Substitutions in a minibinder against a bacterial NADH-dependent flavin oxidoreductase

The target is a bacterial NADH-dependent flavin oxidoreductase, modelled with this sequence: MFDSYTLPSGVTLKNRLILAPMTNFLSEEDGRVSEKELTYYKRRSRGTGAVITACANVNTQGKGFDGEIGVDRDELIPGLKRLAEVIHEEGAKAILQIYHGGRMSPPHLLPDETPVSASAVPSEREGAATPREMTAEEVSQTVEDFKQATRRAIEAGFDGVELHGANTYLLQQFFSPHSNRRSDKWGGDVWQRMTFPLEVTEAVKQAVREYARAPFITGYRFSPEEPHTPGITLEDTMKLVSELTEKGLDYLHISLRDFHQSSIREEGNGSSVIRQIRDQIGADLPLVGVGEIRTKEDAEKALETVPLLALGRELLIDPDWAVKVEKGQEDHIVTEMDMEAQEELVIPEPMWSKIMSVPGWIPRKV

The starting minibinder, which is the first parent, has this sequence: MTMEELIELLEEASPPTSRFVLARLVAVTNNPEFKRLAERFGVDEEDYRRAFEIAGYADDADLGEAVELMEEGVRFLREHKR

Computed backbone of the complex, before any changes:
């Protein structure tokens, strides 16, 4: 768990533990990193090998949440630099997750109140806005926006970027046969639908070649399946991850609700989705796992399957989790949030109230 | 809101609305308490299928989606009382 790990790029993580990307609502309205956000990340950067930030929008059309980090313009670099610095001060590598919300971007956050996507197909959410289909010029410009976001992350002193190809956002929307009904080179069969994800990946790698002065982490996060018909199948994902292994990435990151979950589409398949993905990509590309990790035992078992492990909700409950396990103090780990500890946990408003608005999302001490 | 307040809303809402909201909360939270509530309210396989199509891709750490789906769910419960 606490032995170092050297990524393909040559960057060494001090251990196998990662703060998972998580929306926190703490950034300024205009996408600037806030003082509250700096304190939140500083508190959670202790003891992990890396921190992956909440998703940062690569252009204004891609903003998905109130209080979200932006990486769409050069004026944001100074705040991003401060964010990387507070993570580094606590001894972790800093990874900026970069993305575009696509059809999932709420209209009220957008310049013309109309989201964009691969095709004019709304999500299944009730009342979802119908997105506008992106023109070829807009698709090409968005590839460039991911490249420039990567340049800004490099200039801000981040150790890497993670492409957010998961959780129904734009990269996934192009890969999905549900959301991608295009008839040009970006749509069609599974191979054509991965064109935009692979173009973005290559543009990010190009930014690293052009701008990075030291080894720089590149990761790709994906969701393994969609429940829709048509939708992303595990077979589709096996093809995508195989193509991604050829792109010089440092890691893949599978988005899971539960680390051990089985396929949601293929009844009777006994092997966990994460094991199937691991077997597909082999030993040459590290896989980051996530989902329902609470105890030292949970983490030890997960690390039998994958070399790297992201923790989400548990690091809201116990931000000292990694330090406690390293010191042999795992019997002091807290797995239910102390409702009186907001200040000690450094979960500022509005994040605290947002968490409390979803009963049962986080286990609570009575 | 508290779990007790949520249960009260679920009991006051129309049964189809309560089943739909519960199925979504199971999908988003992966919480055993919501799974037990879902059984009590008669959430079936079709309810779960529809909920996963909406919530579908939330991971362990996806607070943003969890908040949005909960706010929609509470609004639904209040708008569709018996």
């Amino acid at each position: 768990m606490f032995d170092s790990y050297t990524l393909p790029s040559g960057v060494t993580l001090k251990n196998r533990l990662i703060l998972a990307p998580m929306t926190n609502f703490l950034s300024e309205e205009d996408g600037r990193v806030s003082e509250k956000e700096l304190t939140y990340y500083k508190r959670r950067s202790r003891g992990t090998g890396a921190v992956i930030t909440a998703c940062a929008n690569v252009n204004t059309q891609g903003k998905g949440f109130d209080g979200e980090i932006g990486v769409d313009r050069d004026e944001l670099i100074p705040g991003l630099k401060r964010l990387a610095e507070v993570i580094h001060e606590e001894g972790a590598k800093a990874i900026l997750q970069i993305y575009h919300g696509g059809r999932m971007s709420p209209p009220h956050l957008l310049p013309d109140e109309t989201p964009v996507s691969a095709s004019a197909v709304p999500s299944e959410r009730e009342g979802a806005a119908t997105p506008r289909e992106m023109t070829a010029e807009e698709v090409s410009q968005t590839v460039e926006d991911f490249k420039q976001a990567t340049r800004r992350a490099i200039e801000a002193g981040f150790d890497g970027v993670e492409l957010h190809g998961a959780n129904t956002y734009l990269l996934q929307q192009f890969f999905s046969p549900h959301s991608n009904r295009r008839s040009d080179k970006w749509g069609g069969d599974v191979w054509q639908r991965m064109t935009f994800p692979l173009e973005v990946t290559e543009a990010v790698k190009q930014a690293v070649r052009e701008y990075a002065r030291a080894p720089f982490i590149t990761g790709y996060r994906f969701s393994p399946e969609e429940p829709h018909t048509p939708g992303i199948t595990l077979e589709d994902t096996m093809k995508l991850v195989s193509e991604l292994t050829e792109k010089g990435l440092d890691y893949l990151h599978i988005s899971l609700r539960d680390f051990h979950q089985s396929s949601i589409r293929e009844e009777g398949n006994g092997s966990s989705v994460i094991r199937q993905i691991r077997d597909q990509i082999g030993a040459d590309l590290p896989l980051v796992g996530v989902g329902e990790i609470r105890t030292k035992e949970d983490a030890e078992k997960a690390l039998e399957t994958v070399p790297l492990l992201a923790l989400g909700r548990e690091l809201l409950i116990d931000p000292d989790w990694a330090v406690k396990v390293e010191k042999g103090q795992e019997d002091h780990i807290v797995t239910e949030m102390d409702m009186e500890a907001q200040e000690e946990l450094v979960i500022p408003e509005p994040m605290w109230s947002k968490i409390m608005s979803v009963p049962g999302w986080i286990p609570r001490k009575v | 809101m508290t779990m007790e307040e949520l249960i009260e809303l679920l009991e006051e809402a129309s049964p189809p609305t309560s089943r739909f909201v519960l199925a979504r909360l199971v999908a988003v939270t992966n919480n055993p308490e919501f799974k037990r509530l879902a059984e009590r309210f008669g959430v079936d396989e079709e309810d779960y299928r529809r909920a996963f199509e909406i919530a579908g891709y939330a991971d362990d750490a996806d607070l943003g989606e969890a908040v949005e789906l909960m706010e929609e769910g509470v609004r639904f419960l209040r708008e569709h009382k018996r």

All structures and binding outcomes described here come from computation, not from measurement.

The first mutant, N31I with L63Y, is predicted to be strongly deleterious. Ile31 cannot make the hydrogen bond that Asn31 gives to the backbone of target Gly360. Tyr63 keeps the leucine's hydrophobic partners, target Phe25, Met351, Ile355 and Trp361, and bonds to the Thr23 backbone, but binder Thr29 and Asn30 lose hydrogen bonds. Either substitution could be responsible, and neither is kept.

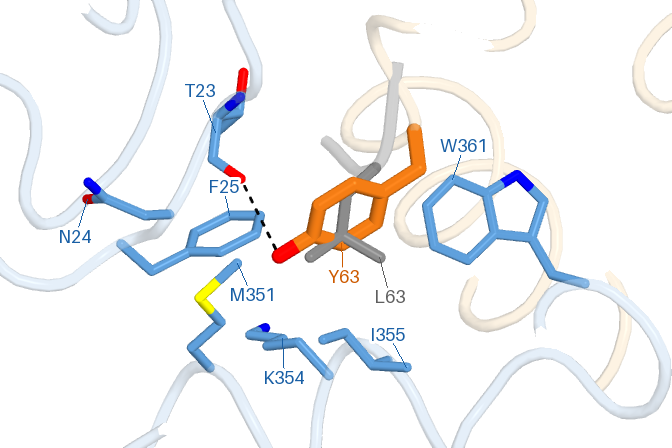
L63Y near target Thr23, Phe25 and Trp361, with the old side chain gray, the new one orange and target residues blue. In every panel, a dashed line is a polar contact in that particular model; the description keeps to bonds found in a majority of the models.

E65A is predicted to be neutral. Glutamate and alanine alike only graze target Phe65 and Arg125, so shortening the side chain probably removes little. As with any neutral mutant, the parent is retained.

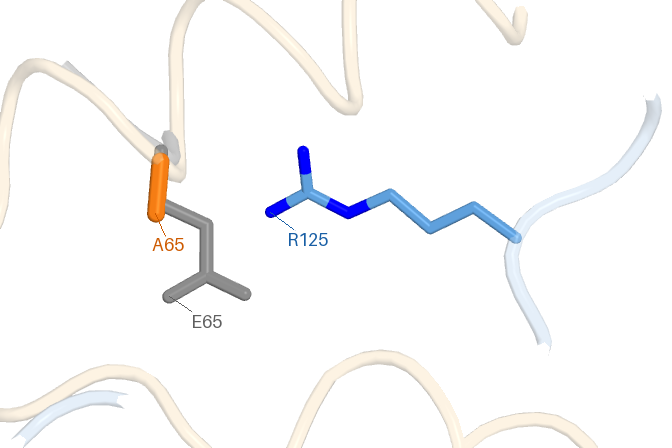
E65A beside target Arg125.

Together, N30L, Y57T and L63M are predicted to be deleterious and are not kept. Leu30 still lies against target Arg257 but has no amide to bond with Glu292, and binder Asp60 loses its salt bridge to target Arg294. Binder position 57 remains in marginal contact, while Met63 keeps the leucine's partners. The cost cannot be assigned to one substitution.

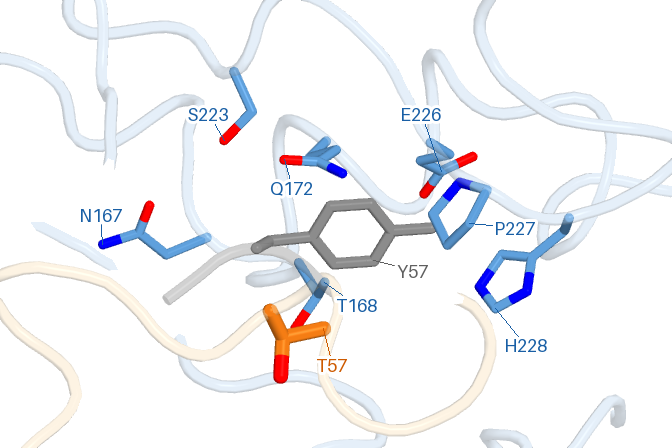
Y57T near target Asn167, Thr168 and Ser223.

The combination of R24Y, N30M and D60E is predicted to be neutral. Binder position 24 has no lasting contact in either form, and Met30 gives up the hydrogen bond to target Glu292. Glu60 keeps the aspartate's salt bridge to target Arg313 and loses the one to Arg294, but bonds to the backbone of Gly312 and Arg313. These changes may offset one another.

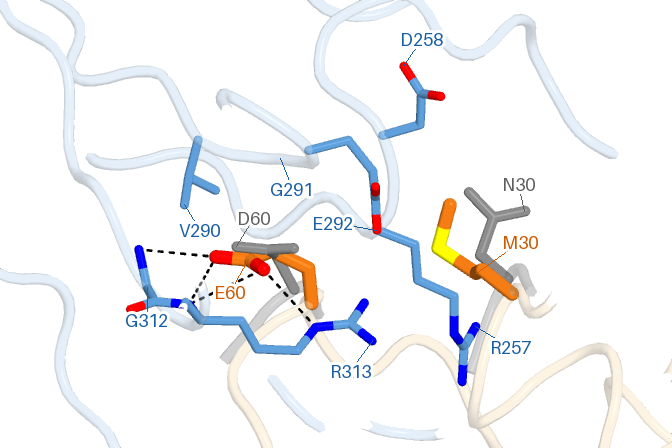
D60E and N30M with target Arg257, Glu292, Gly312 and Arg313.

For M70H, the prediction is neutral. Histidine rests on target Val358 and Pro359 as methionine does, which may be all this site needs, since its added hydrogen bond to the Ser357 backbone brings no evident gain.

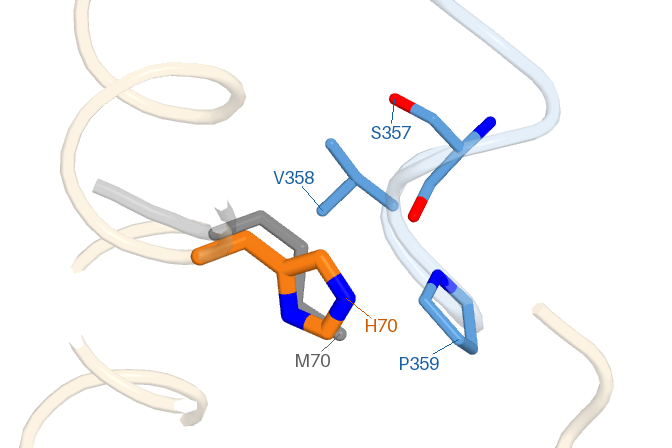
M70H against target Ser357, Val358 and Pro359.

The double mutant E65I and L69Q is predicted to be neutral. Ile65 stays at the fringe of the interface, and Gln69 largely withdraws from target Arg125, against which the leucine lies. A new hydrogen bond from binder Asp62 to target Asn167 may compensate.

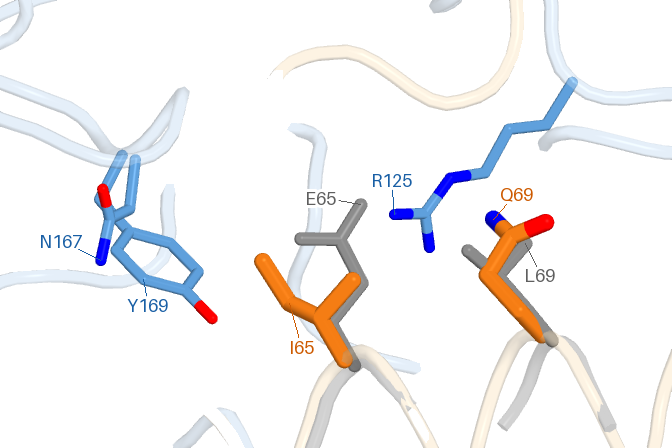
E65I and L69Q with target Arg125, Asn167 and Tyr169.

F34I, in the binder's third helix, is predicted to be strongly beneficial, and this mutant becomes the parent. Phe34 covers target Pro359 and Gly360, whereas Ile34 touches only Gly360, and binder Leu6 now meets Pro359. Binder Val67 loses contact with target Val358. Glycine leaves the target backbone exposed, and a smaller aliphatic residue may let the binder settle against it more comfortably than a ring does, although the contacts hardly explain so large a gain.

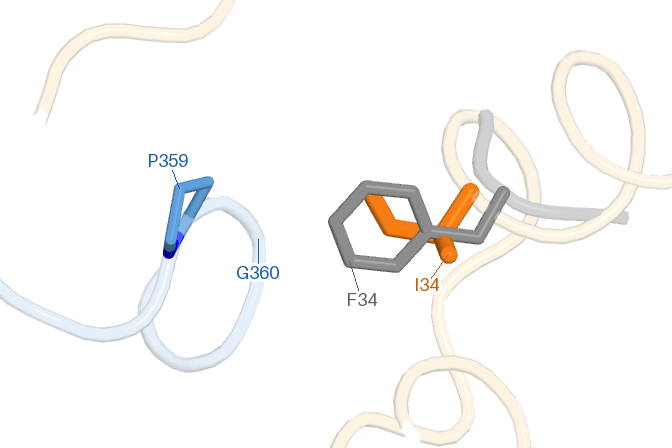
F34I beside target Pro359 and Gly360.

On this parent, L63M alone is predicted to be deleterious and is dropped. Methionine reaches the same four hydrophobic target residues as leucine, plus Asn24. However, binder Asp60 loses a hydrogen bond to the backbone of target Arg313, and binder Ala66 parts from target Val358. Branched leucine probably fits this pocket better than a longer, more flexible chain.

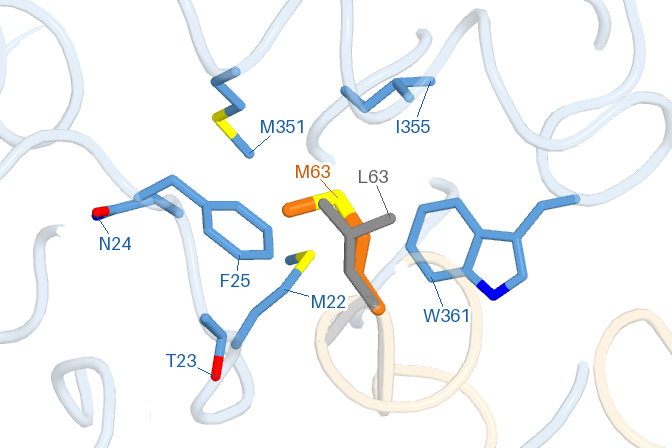
L63M among target Asn24, Phe25, Met351, Ile355 and Trp361.

Pairing D60M with F76L is predicted to be beneficial, and both substitutions pass into the parent. Met60 gives up the aspartate's hydrogen bonds and its salt bridges to target Arg294 and Arg313, while Leu76 only brushes target Glu126, on which the phenylalanine rests. Elsewhere, binder Asp59 loses its salt bridge to target Arg221, and binder Asp62 gains hydrogen bonds to target Thr23. Removing an acid from beside target Glu292 might offset some losses, but the contacts do not clearly explain the gain, and neither substitution is tested alone.

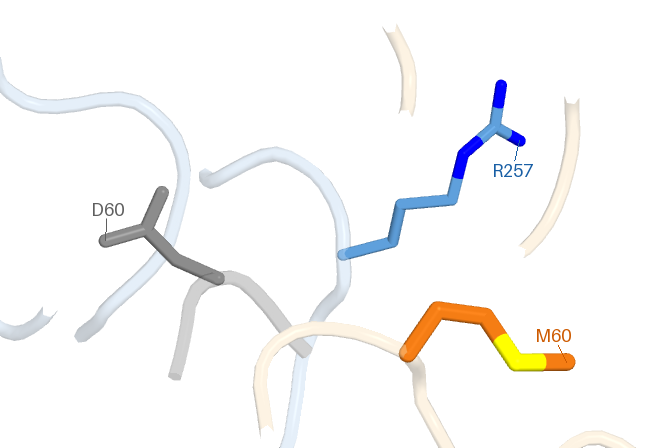
D60M near target Arg257, with the old binder laid onto the new pose.

N30R is predicted to be neutral. The asparagine's hydrogen bonds to target Arg257 and Glu292 give way to a salt bridge with Asp258. The new positive charge also sits near target Arg257, so attraction and repulsion may roughly cancel.

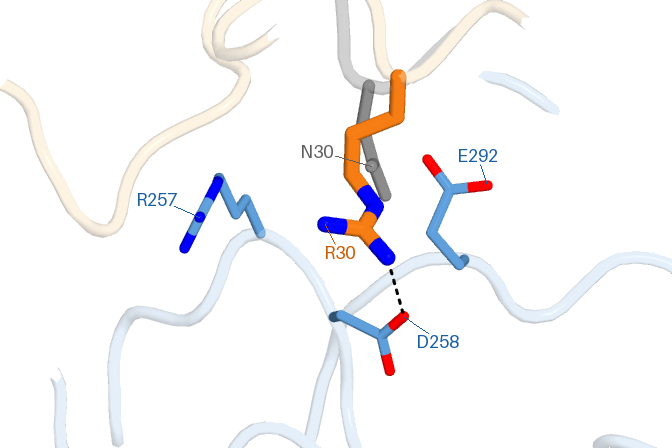
N30R with target Arg257, Asp258 and Glu292.

A mutant carrying L63V and M70I is predicted to be strongly deleterious, so the parent stands. The shorter Val63 touches target Thr23 but no longer reaches Met351 or Lys354, and Ile70 keeps target Val358 but loses Pro359. Binder Ala66 and Val67 also part from target Trp361 and Phe25, respectively. Both new residues are β-branched, which helices tend to disfavor, and together they may seat the fifth helix less well on this hydrophobic surface.

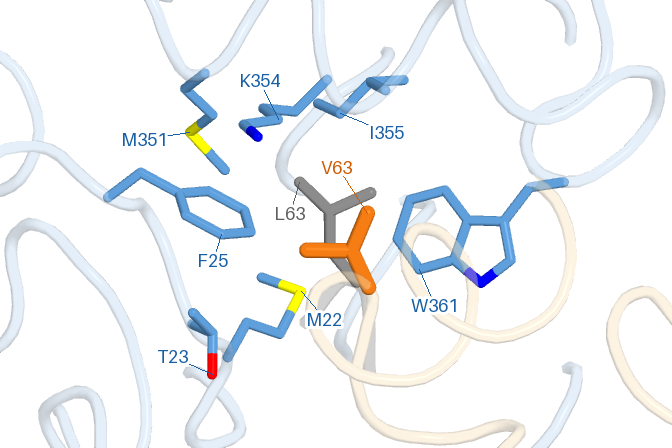
L63V among target Phe25, Met351, Lys354, Ile355 and Trp361.

With I54V and M60E, the predicted effect is neutral. Val54 keeps the isoleucine's contact with target Glu124 and adds Arg125. Unlike the loosely placed methionine, Glu60 bonds to the target backbone at Leu256, Gly312 and Arg313 and pairs with the Arg313 side chain. Against this, it lies near the like charge of target Glu292, and binder Asp62 releases target Thr23.

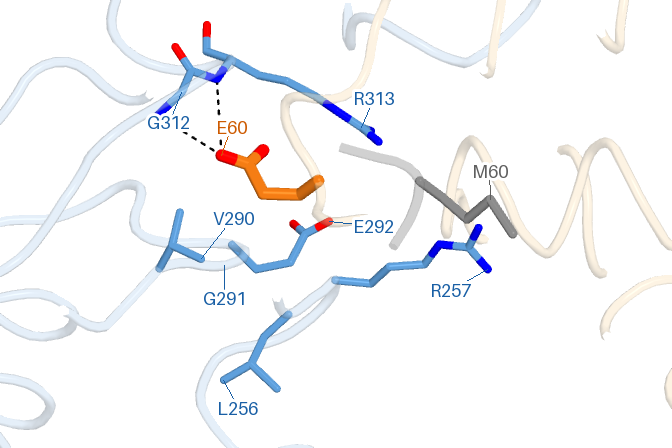
M60E with target Leu256, Glu292, Gly312 and Arg313, the old binder superimposed on the new pose.

M60E by itself is predicted to be neutral. Glutamate forms salt bridges to target Arg294 and Arg313 that methionine cannot, and binder Asp59 regains target Arg221, but binder Asp62 again loses target Thr23. The binder loop appears to have two arrangements of similar worth, one held through position 60 and the other through position 62.

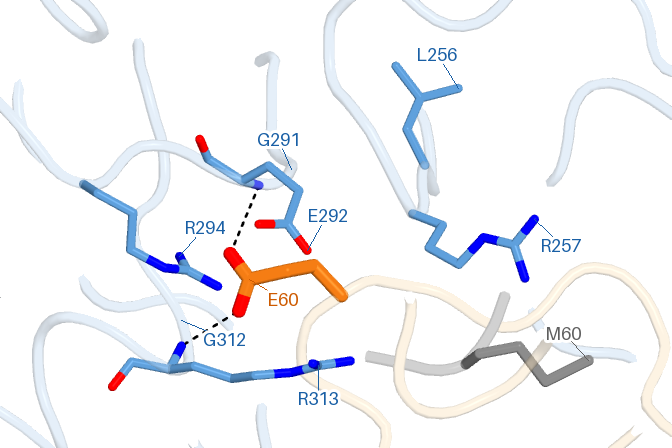
M60E near target Arg294 and Arg313, with the old binder overlaid on the new pose.

Combining M60E with E65A is predicted to be neutral. The loop makes much the same exchange, with Glu60 here pairing with target Arg294. Ala65 forfeits the hydrogen bond that Glu65 makes to target Tyr169 in this parent, which suggests that the bond contributes little.

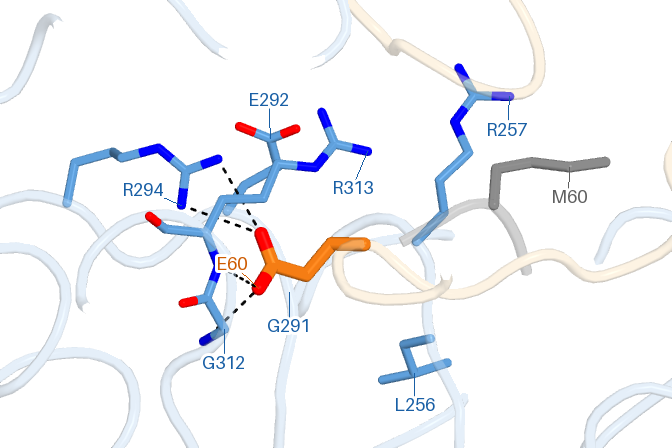
M60E beside target Arg257, Arg294 and Gly312, with the old binder laid onto the new pose.

The triple mutant A27I, M60E and D62N is predicted to be beneficial and becomes the parent. Ile27 makes a backbone hydrogen bond to target Arg257, as Ala27 also does in the M60E mutants, and Glu60 pairs with target Arg294 and Arg313. Asn62 bonds to target Arg313 and Trp361 in place of the aspartate's bonds to Thr23, so both loop positions now hold the target at once. Because M60E alone is neutral, the gain probably requires A27I, D62N or both, but their shares are unresolved.

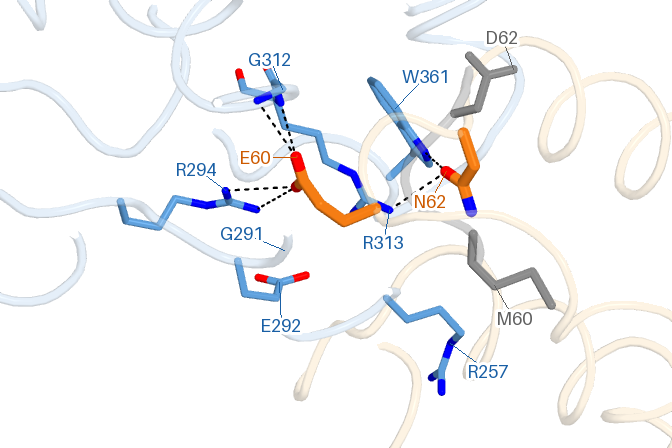
M60E and D62N with target Arg294, Arg313 and Trp361, the old binder superimposed on the new pose.

E60Y with E65H is predicted to be deleterious and is not carried forward. Tyr60 lies against target Arg257, Glu292 and Arg313 and makes a backbone hydrogen bond to Trp361, but lacks the glutamate's salt bridges and its bonds to the target backbone. His65 bonds to target Arg125 instead of Tyr169. Since uncharged methionine is tolerated at position 60 in an earlier parent, the ring's bulk may matter more than the lost charge, although His65 could also contribute.

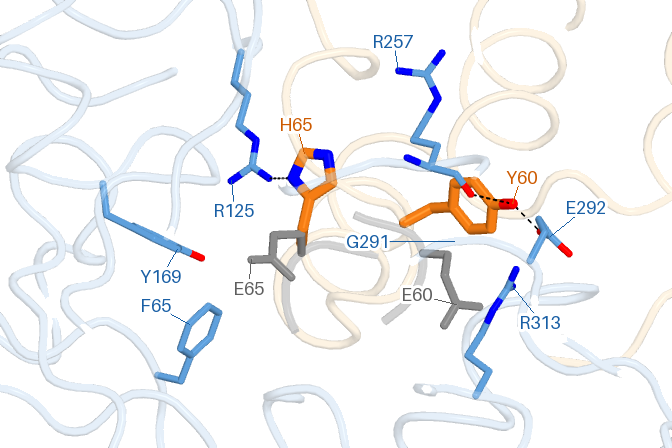
E60Y and E65H with target Arg125, Tyr169, Arg257, Glu292 and Arg313.

The best design carries A27I, F34I, D60E, D62N and F76L relative to the start. Together these are predicted to be strongly beneficial, and the interface is modelled with confidence. Its sequence is: MTMEELIELLEEASPPTSRFVLARLVIVTNNPEIKRLAERFGVDEEDYRRAFEIAGYADEANLGEAVELMEEGVRLLREHKR

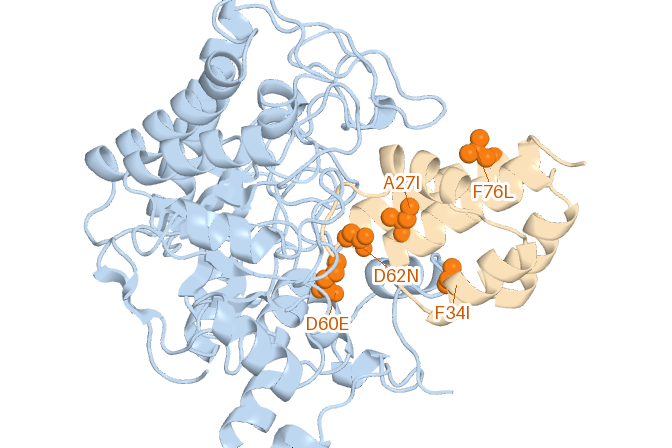
The whole final complex, with the target pale blue, the binder pale orange and side chains that differ from the start as orange spheres.

Against this target, the predictions favor leucine at binder position 63, in the pocket formed by target Phe25, Met351, Ile355 and Trp361. Methionine there is deleterious alone, and tyrosine and valine appear only in strongly deleterious double mutants, so all three are best avoided. At binder position 34, facing target Gly360, isoleucine is much preferred to phenylalanine, the clearest gain from a single substitution. Binder position 70 accepts methionine or histidine, both of which span target Val358 and Pro359, whereas isoleucine is suspect.

In the binder loop, the predictions favor Glu60 and Asn62, accompanied by Ile27, with the two loop residues engaging target Arg294, Arg313 and Trp361. Salt bridges from position 60 are not enough for a gain, since methionine does as well as glutamate alongside Asp62, and tyrosine there is a doubtful choice. Binder Asn31 is worth retaining for its hydrogen bond to target Gly360, although its role is not isolated. Binder positions 30 and 65 are more permissive, and neither a new salt bridge at the first nor a lost hydrogen bond at the second appreciably changes predicted binding.